The binder covers a surface made of the edges of several β-strands and the loops and helices around them, on a Eubacteriales protein annotated as containing the N-terminal domain of dipicolinate synthase subunit A. The binder is a nanobody of 115 residues, numbered sequentially along its chain rather than by an antibody scheme. All structures and changes in binding described here are computed, and none has been checked by experiment.

Target sequence: MNNISVAVVGGDLRFVRLCKILCDKGFDTWVFGITHPDIPKGAHIATSLEDLKVCQYVVGPIPFTRDGKNLFTPLGNTSISIEMFIENVSHAYLCLSVIKEDMKKLFEKYNLHYIDLMEMDEVAILNAMDTKMHMALHHIP

Starting nanobody: QVQLQESGGGLVQAGGSLRLSCAASGSTLSDYFVTWYRQAPGKQREWVATMNSKGGPLYASSVEGRFTLSRDNAKNTVYLQMNSLKPEDTAVYYCNLVGIIASYWGQGTQVTVSS

The two are predicted to dock like this:
Amino acid sequence: MNNISVAVVGGDLRFVRLCKILCDKGFDTWVFGITHPDIPKGAHIATSLEDLKVCQYVVGPIPFTRDGKNLFTPLGNTSISIEMFIENVSHAYLCLSVIKEDMKKLFEKYNLHYIDLMEMDEVAILNAMDTKMHMALHHIP
Amino acid sequence: QVQLQESGGGLVQAGGSLRLSCAASGSTLSDYFVTWYRQAPGKQREWVATMNSKGGPLYASSVEGRFTLSRDNAKNTVYLQMNSLKPEDTAVYYCNLVGIIASYWGQGTQVTVSS
């Protein structure tokens, strides 16, 4: 049993693949804002942001948002507002990408800890999915 | 090597109080998120409270107002003060340190609240 719980919140088919990789690597994987038949059976399907409190790490979608108000959830059934998301993730380290300056200021206001995955481009994220997660966990020497 | 020492569990009557401690050695506790989880027999692990490294404490709704998380940096220790205890609080309580590089778990301390 892996002692690390990771939430995957929103995103497209790349994030469905990420859920499989996390499960295969032994992470306790929680999924919110994605409905897809290829989500692994070993993953937990969260019904609210409160369910993600068991997760030490939260991976947000790429792009983070398309409308500046909601997370990018093309495979989800309901909208997840950015405000609700940031109010509920102070317990976790965040793996996020493409964060504009106004959003960075908002994250600072809520004392959020995040790693900006877009510093490493989108292709690097997909090509190094298990390595990217490992690097996010080991990024600071 | 980071090591955790949990203490403070025990048997208490409903309405009573306990204070759990999570003392760390081998690293500075303030560099980590410190989270308390609990797990009752036959149930999933439940989040109780988190002290993140930048901000103040966060609590699960089931314990807010009754439990208080605090930190003593000189002793490198986090405390969970549990007041107005209920039989539903009966569980093994675990301290978990979460950093960017690594995560550490204590062995757990049993809390039993009798009616």
């Amino acid at each position: 049993m892996n002692n690390i719980s990771v939430a995957v919140v929103g995103g497209d088919l790349r994030f469905v693949r990420l859920c499989k990789i996390l499960c295969d690597k032994g992470f306790d994987t929680w999924v919110f804002g994605i409905t897809h038949p290829d989500i692994p059976k070993g993953a937990h399907i969260a019904t609210s942001l409160e369910d993600l409190k068991v997760c030490q790490y939260v991976v947000g979608p790429i792009p983070f948002t398309r409308d500046g108000k909601n997370l990018f959830t093309p495979l989800g059934n309901t909208s997840i507002s950015i405000e609700m998301f940031i109010e509920n993730v102070s317990h976790a380290y965040l793996c996020l990408s493409v964060i504009k300056e106004d959003m960075k200021k908002l994250f600072e206001k809520y004392n959020l800890h995040y790693i900006d995955l877009m510093e490493m481009d989108e292709v690097a994220i997909l090509n190094a999915m298990d390595t990217k997660m490992h690097m996010a966990l080991h990024h600071i020497p | 090597q980071v090591q955790l020492q949990e203490s403070g569990g025990g048997l208490v009557q409903a309405g009573g109080s306990l204070r759990l401690s999570c003392a760390a050695s081998g690293s500075t506790l303030s560099d980590y998120f410190v989270t308390w989880y609990r797990q009752a027999p036959g149930k999933q692990r439940e989040w109780v409270a988190t002290m993140n490294s930048k901000g103040g404490p966060l609590y699960a709704s089931s314990v807010e107002g009754r439990f208080t998380l605090s930190r003593d940096n000189a002793k490198n220790t986090v405390y969970l003060q549990m007041n107005s205890l209920k039989p539903e609080d009966t569980a093994v309580y675990y301290c978990n340190l979460v950093g960017i590089i690594a995560s550490y778990w204590g062995q757990g301390t049993q809390v039993t609240v009798s009616s």

At the outset, the nanobody's CDR1 and CDR2 lie against the target's S90 to Y93 and N111 to H113. CDR3 meets the target's Q56, Y57 and Y93, while framework residues reach its N3, S5, K53 and V54. Each round mutates the current lead, which is initially this starting design.

Round 1 combines S53R, K54F, L58A and V98F. The binder's S53 hydrogen-bonds to target H113, K54 lies against target N111 and H113 and bonds to the L112 backbone, L58 touches target S90, and V98 nestles among target Q56, Y57 and Y93. The variant is predicted to bind far less tightly than the current lead. It cannot be placed reliably on the target. Three side chains grow and may crowd the interface, but no single mutation can be blamed.

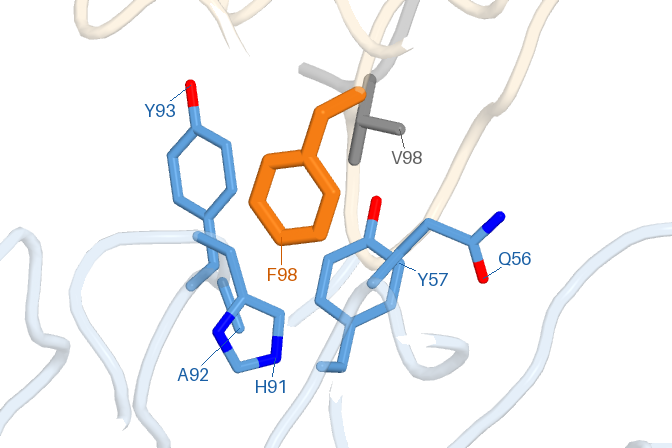
V98F overlaid on the earlier pose near target Q56, Y57 and Y93, with the old side chain gray, the new one orange and target residues blue. Only one of the repeated predictions is pictured each time, with dashes for its possible hydrogen bonds; only those that persist from model to model count as bonds in the text.

Round 2 pairs F33N in CDR1 with I101P in CDR3. The phenylalanine covers target H91, A92, Y93 and H113, whereas the isoleucine has no lasting partner. The prediction is a tighter binder, and it becomes the lead. In a shifted pose, N33 hydrogen-bonds to target H113 and the backbone of H91 and A92, and P101 rests against target A128. The binder's K54 loses its backbone bond, and V98 leaves target Y93. Either the new polar contacts or a stiffer CDR3 could account for the gain.

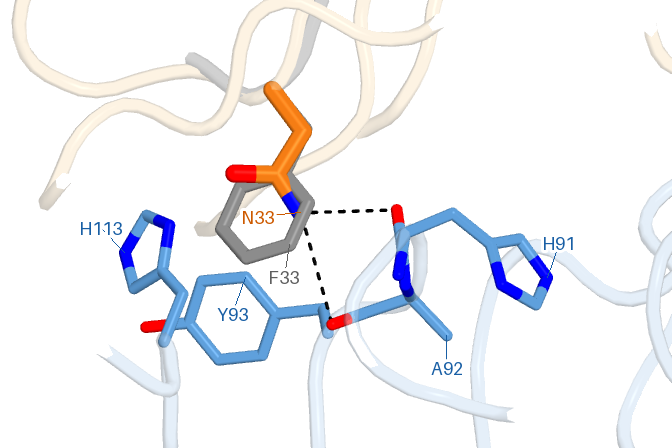
F33N beside target H91, A92, Y93 and H113, with the old binder overlaid on the new pose.

Round 3 tests N96S, shortening a CDR3 residue that hydrogen-bonds to target Q56. Under this mutation, predicted binding is essentially unaffected, and the lead is kept. Serine makes no persistent contact, so the asparagine's bond seems to be worth little, as is common when water can take over from a polar partner.

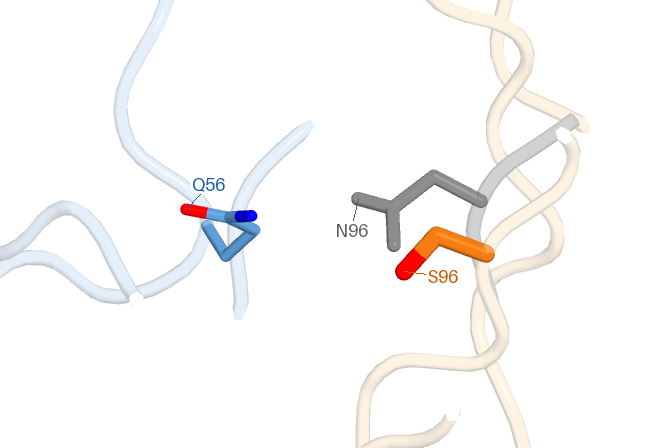
N96S beside target Q56.

Round 4 makes I100M in CDR3, where isoleucine touches target Y93, A128 and M129. The mutation is predicted to favor complex formation and is carried forward. Methionine lies against the target's Y57 and Y93. Its flexible, unbranched chain probably fits these rings better than isoleucine does, and sulfur interacts well with aromatic faces.

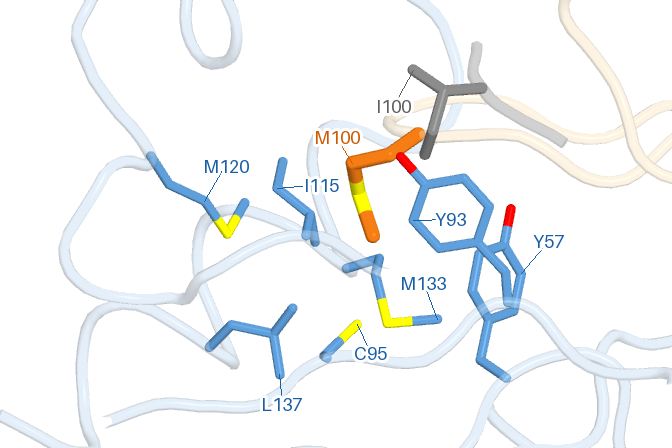
I100M among target Y57, Y93, I115, M120 and M133.

Round 5 introduces S103Y at a CDR3 serine in contact with target Y57. The variant should, by prediction, bind more tightly, and it takes over as lead. The tyrosine spans target I4, F27 and Y57, plausibly burying nonpolar surface that serine is too small to cover. Nearby, target Q56 trades its hydrogen bond with the binder's N96 for one with Y37, and the binder's N52 comes against target H113.

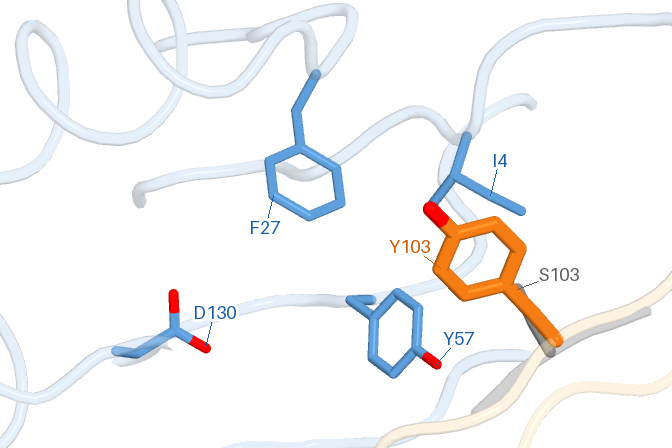
S103Y with target I4, F27 and Y57.

Round 6 tries V98E, replacing the valine seated among target Q56, Y57 and Y93. The computed result is a far looser binder, with no dependable bound structure. A likely reason is that the longer glutamate must shed water to enter a close-fitting site where none of those neighbors offers a positive charge.

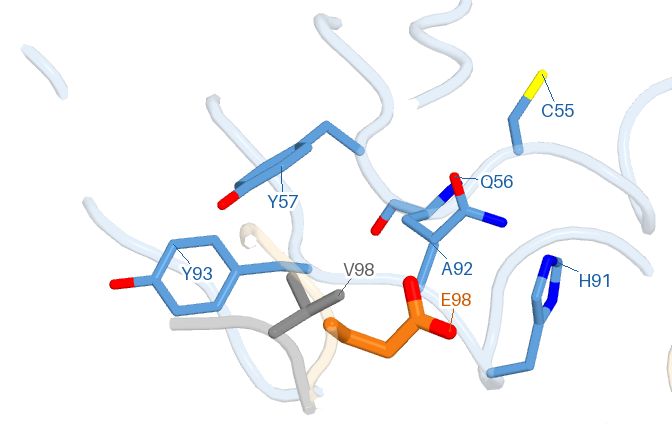
V98E overlaid on the earlier pose near target Q56, Y57 and Y93.

Round 7 makes M100P, exchanging the methionine that lies against target Y57 and Y93. With this mutation, predicted binding is far worse. Proline touches target Y93 and A128 but not Y57. The adjacent G99 loses its backbone hydrogen bond to target Y57, and the binder's N52 and K54 part from target H113. Proline probably both lacks the reach and bends the loop away from that bond.

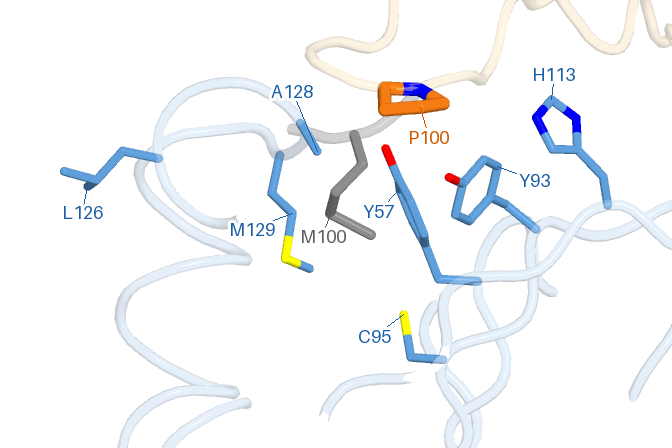
M100P near target Y57, Y93 and A128.

Round 8 joins T50Q and N52S in CDR2. The threonine touches target H91, and the asparagine bonds to the backbone of target N111 while resting against H113. Together they are expected to disfavor complex formation strongly, and the model finds no convincing placement. Glutamine may be too long or serine too short, but their effects cannot be separated.

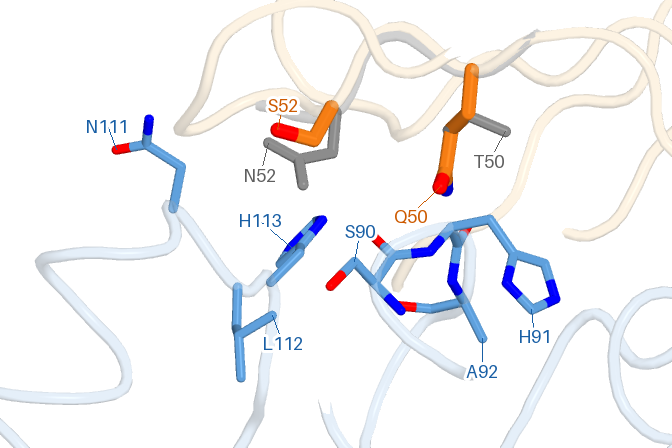
T50Q and N52S overlaid on the earlier pose near target H91, N111 and H113.

Round 9 tests Y103R at the tyrosine covering target I4, F27 and Y57. This variant is predicted to bind far less tightly than the current lead, and its position on the target is unresolved. Arginine has ample length, so the likelier problem is putting a charge in place of a ring on a nonpolar patch.

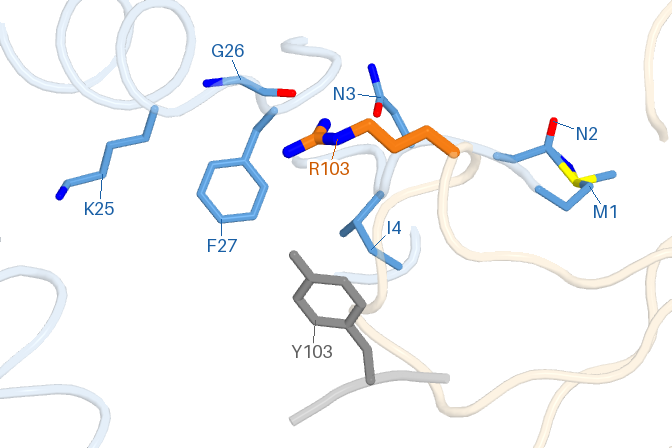
Y103R overlaid on the earlier pose near target N3, I4 and F27.

Round 10 combines N52Q, K54R, G99T and P101E. The binder's N52 and K54 both engage target N111 and H113, G99 bonds through its backbone to target Y57, and P101 only grazes that tyrosine. The forecast is much looser binding, without a trustworthy structure. Branched threonine might disturb the backbone at the glycine, though any of the four could be responsible.

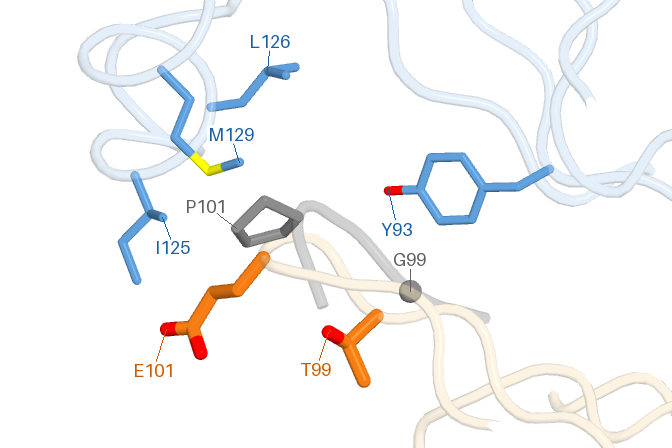
G99T and P101E overlaid on the earlier pose near target Y93, L126 and M129.

Round 11 brings together D31E, N33G, G99F and Y103N. The binder's D31 brushes target H113, N33 bonds to target H113 and the A92 backbone, G99 bonds to target Y57, and Y103 covers the target's I4 and F27 patch. Under these mutations, computed binding is far worse, and no reliable complex emerges. Altering several anchors at once leaves the individual costs unknown.

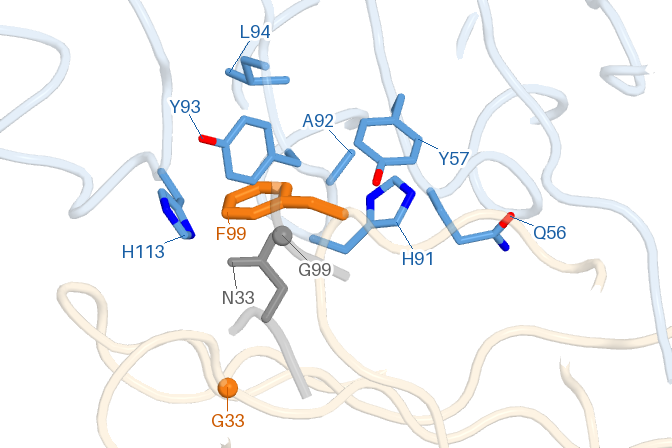
N33G and G99F overlaid on the earlier pose near target Y57, A92, Y93 and H113.

Round 12 makes K54P in CDR2, where lysine lies along target N111 and H113. The mutation is predicted to disfavor complex formation, so the lead stands. Proline keeps those contacts, but the binder's N52 loses touch with target H113. Its rigid backbone may reshape the turn at a neighbor's expense.

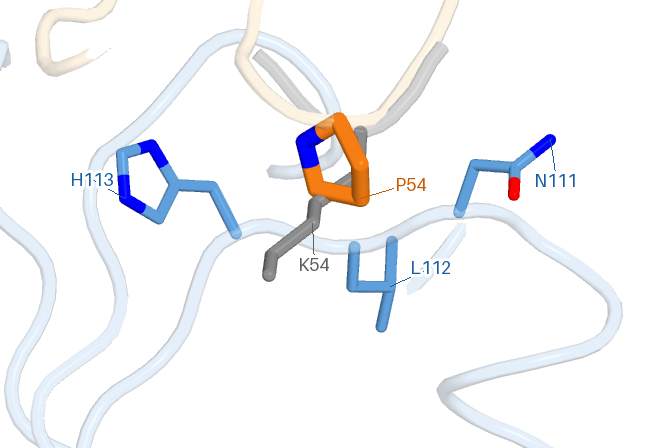
K54P beside target N111, L112 and H113.

Round 13 combines L58A, M100P, P101G and Y103N. The leucine touches target S90 and H91, the methionine target Y57 and Y93, the proline just the edge of Y57, and the tyrosine target I4, F27 and Y57. The variant is expected to bind far less tightly. The pose moves, A58 has no steady partner, and the three new CDR3 residues only skim the target. The binder's N33 also loses its backbone bond, and N52 and K54 leave target H113. M100P was already very costly alone, so the other mutations' shares are uncertain.

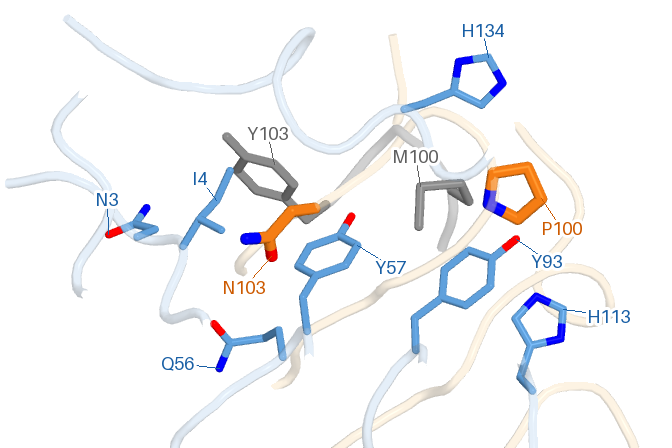
M100P and Y103N near target I4, Q56, Y57 and Y93.

Round 14 introduces G56N at a CDR2 glycine with no regular target contact. The modelled binder is on par with the current lead, which is retained. Asparagine hydrogen-bonds to the backbone of target Y110 and N111, and the pose shifts. The binder gains contacts with target M1, V54 and Q56 while giving up others with S90, H91 and H113, so gains and losses may simply cancel.

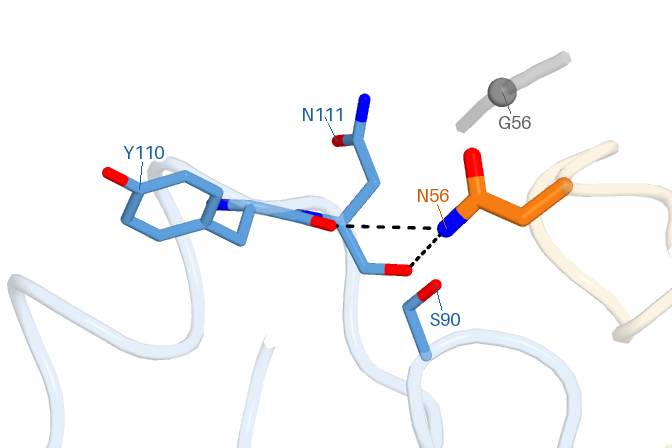
G56N beside target S90, Y110 and N111.

Round 15 tries N33L, replacing the asparagine bonded to target H113 and the A92 backbone. Predicted binding is about the same, and asparagine stays. Leucine fits against target A92, Y93 and H113, while the binder's K54 regains its bond to the target L112 backbone and N52 leaves H113. Nonpolar contact can apparently stand in for hydrogen bonding here.

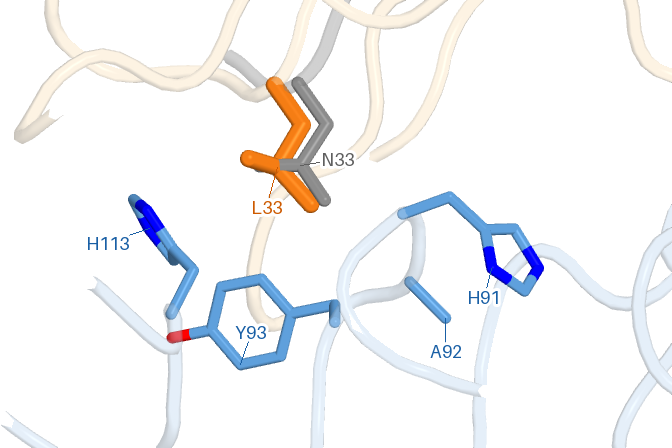
N33L beside target H91, A92, Y93 and H113.

Round 16 combines S53N, G56N, L58R and V98T. The serine bonds to target H113, the glycine has no steady partner, the leucine touches target S90 and H91, and the valine sits among target Q56, Y57 and Y93. The set is predicted to favor complex formation and becomes the lead. In a shifted pose, N53 both bonds to and rests against target H113, and N56 bonds to the target's Y110 and N111 backbone. R58 forms a salt bridge with target E50 and bonds to the N88 backbone, despite the like charge of target K53 nearby. T98, close to valine in shape, stays against target Q56 and Y57, although the binder's Y103 leaves Y57. The wider polar network plausibly helps, but G56N alone was neutral and the other mutations are not isolated.

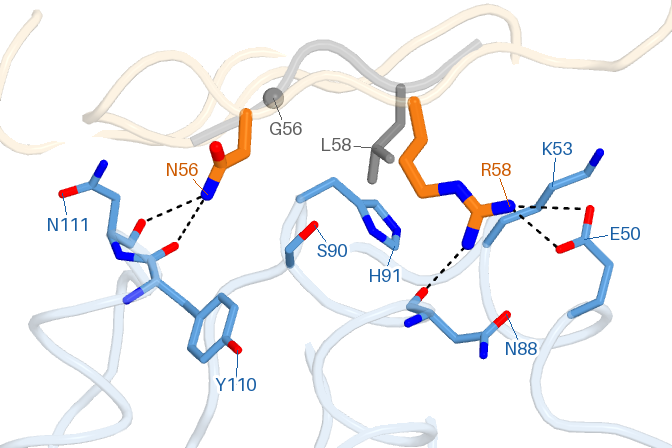
L58R and G56N near target E50, K53, N88, Y110 and N111, with the old binder overlaid on the new pose.

This is the best design overall, with a confidently modelled interface and far better predicted binding than the start. It carries F33N, S53N, G56N, L58R, V98T, I100M, I101P and S103Y.

Final nanobody: QVQLQESGGGLVQAGGSLRLSCAASGSTLSDYNVTWYRQAPGKQREWVATMNNKGNPRYASSVEGRFTLSRDNAKNTVYLQMNSLKPEDTAVYYCNLTGMPAYYWGQGTQVTVSS

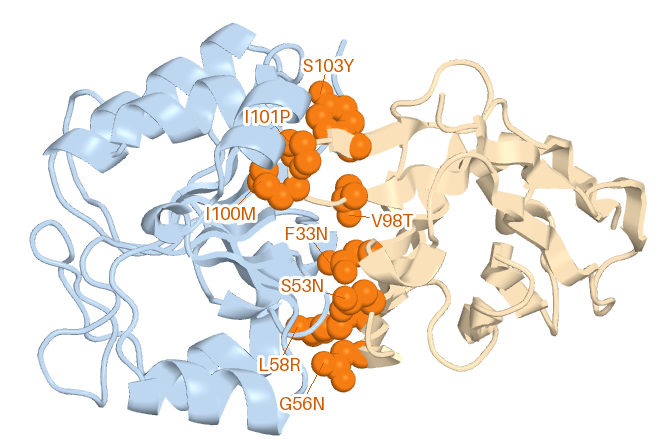
The whole final complex, with the target pale blue, the binder pale orange and side chains that differ from the start as orange spheres.

Against this target, the predictions most clearly favor two nonpolar anchors in CDR3. Binder position 100 suits a flexible methionine, which in the final model reaches target Y57, Y93, I115, M120 and M133, and position 103 suits an aromatic ring over target I4 and F27. Beside them, the favored designs keep a compact, uncharged residue at 98 and a glycine at 99 whose backbone bonds to target Y57.

The rest of the interface is more polar, and the evidence comes largely from grouped mutations. The best model has asparagines at binder positions 33, 52, 53 and 56 facing target H113 and exposed backbone, and an arginine at 58 reaching target E50. Leucine serves equally well at 33, and the hydrogen bond from 96 appears dispensable. The predictions argue against glutamate at 98, arginine at 103, and proline at 54 or 100.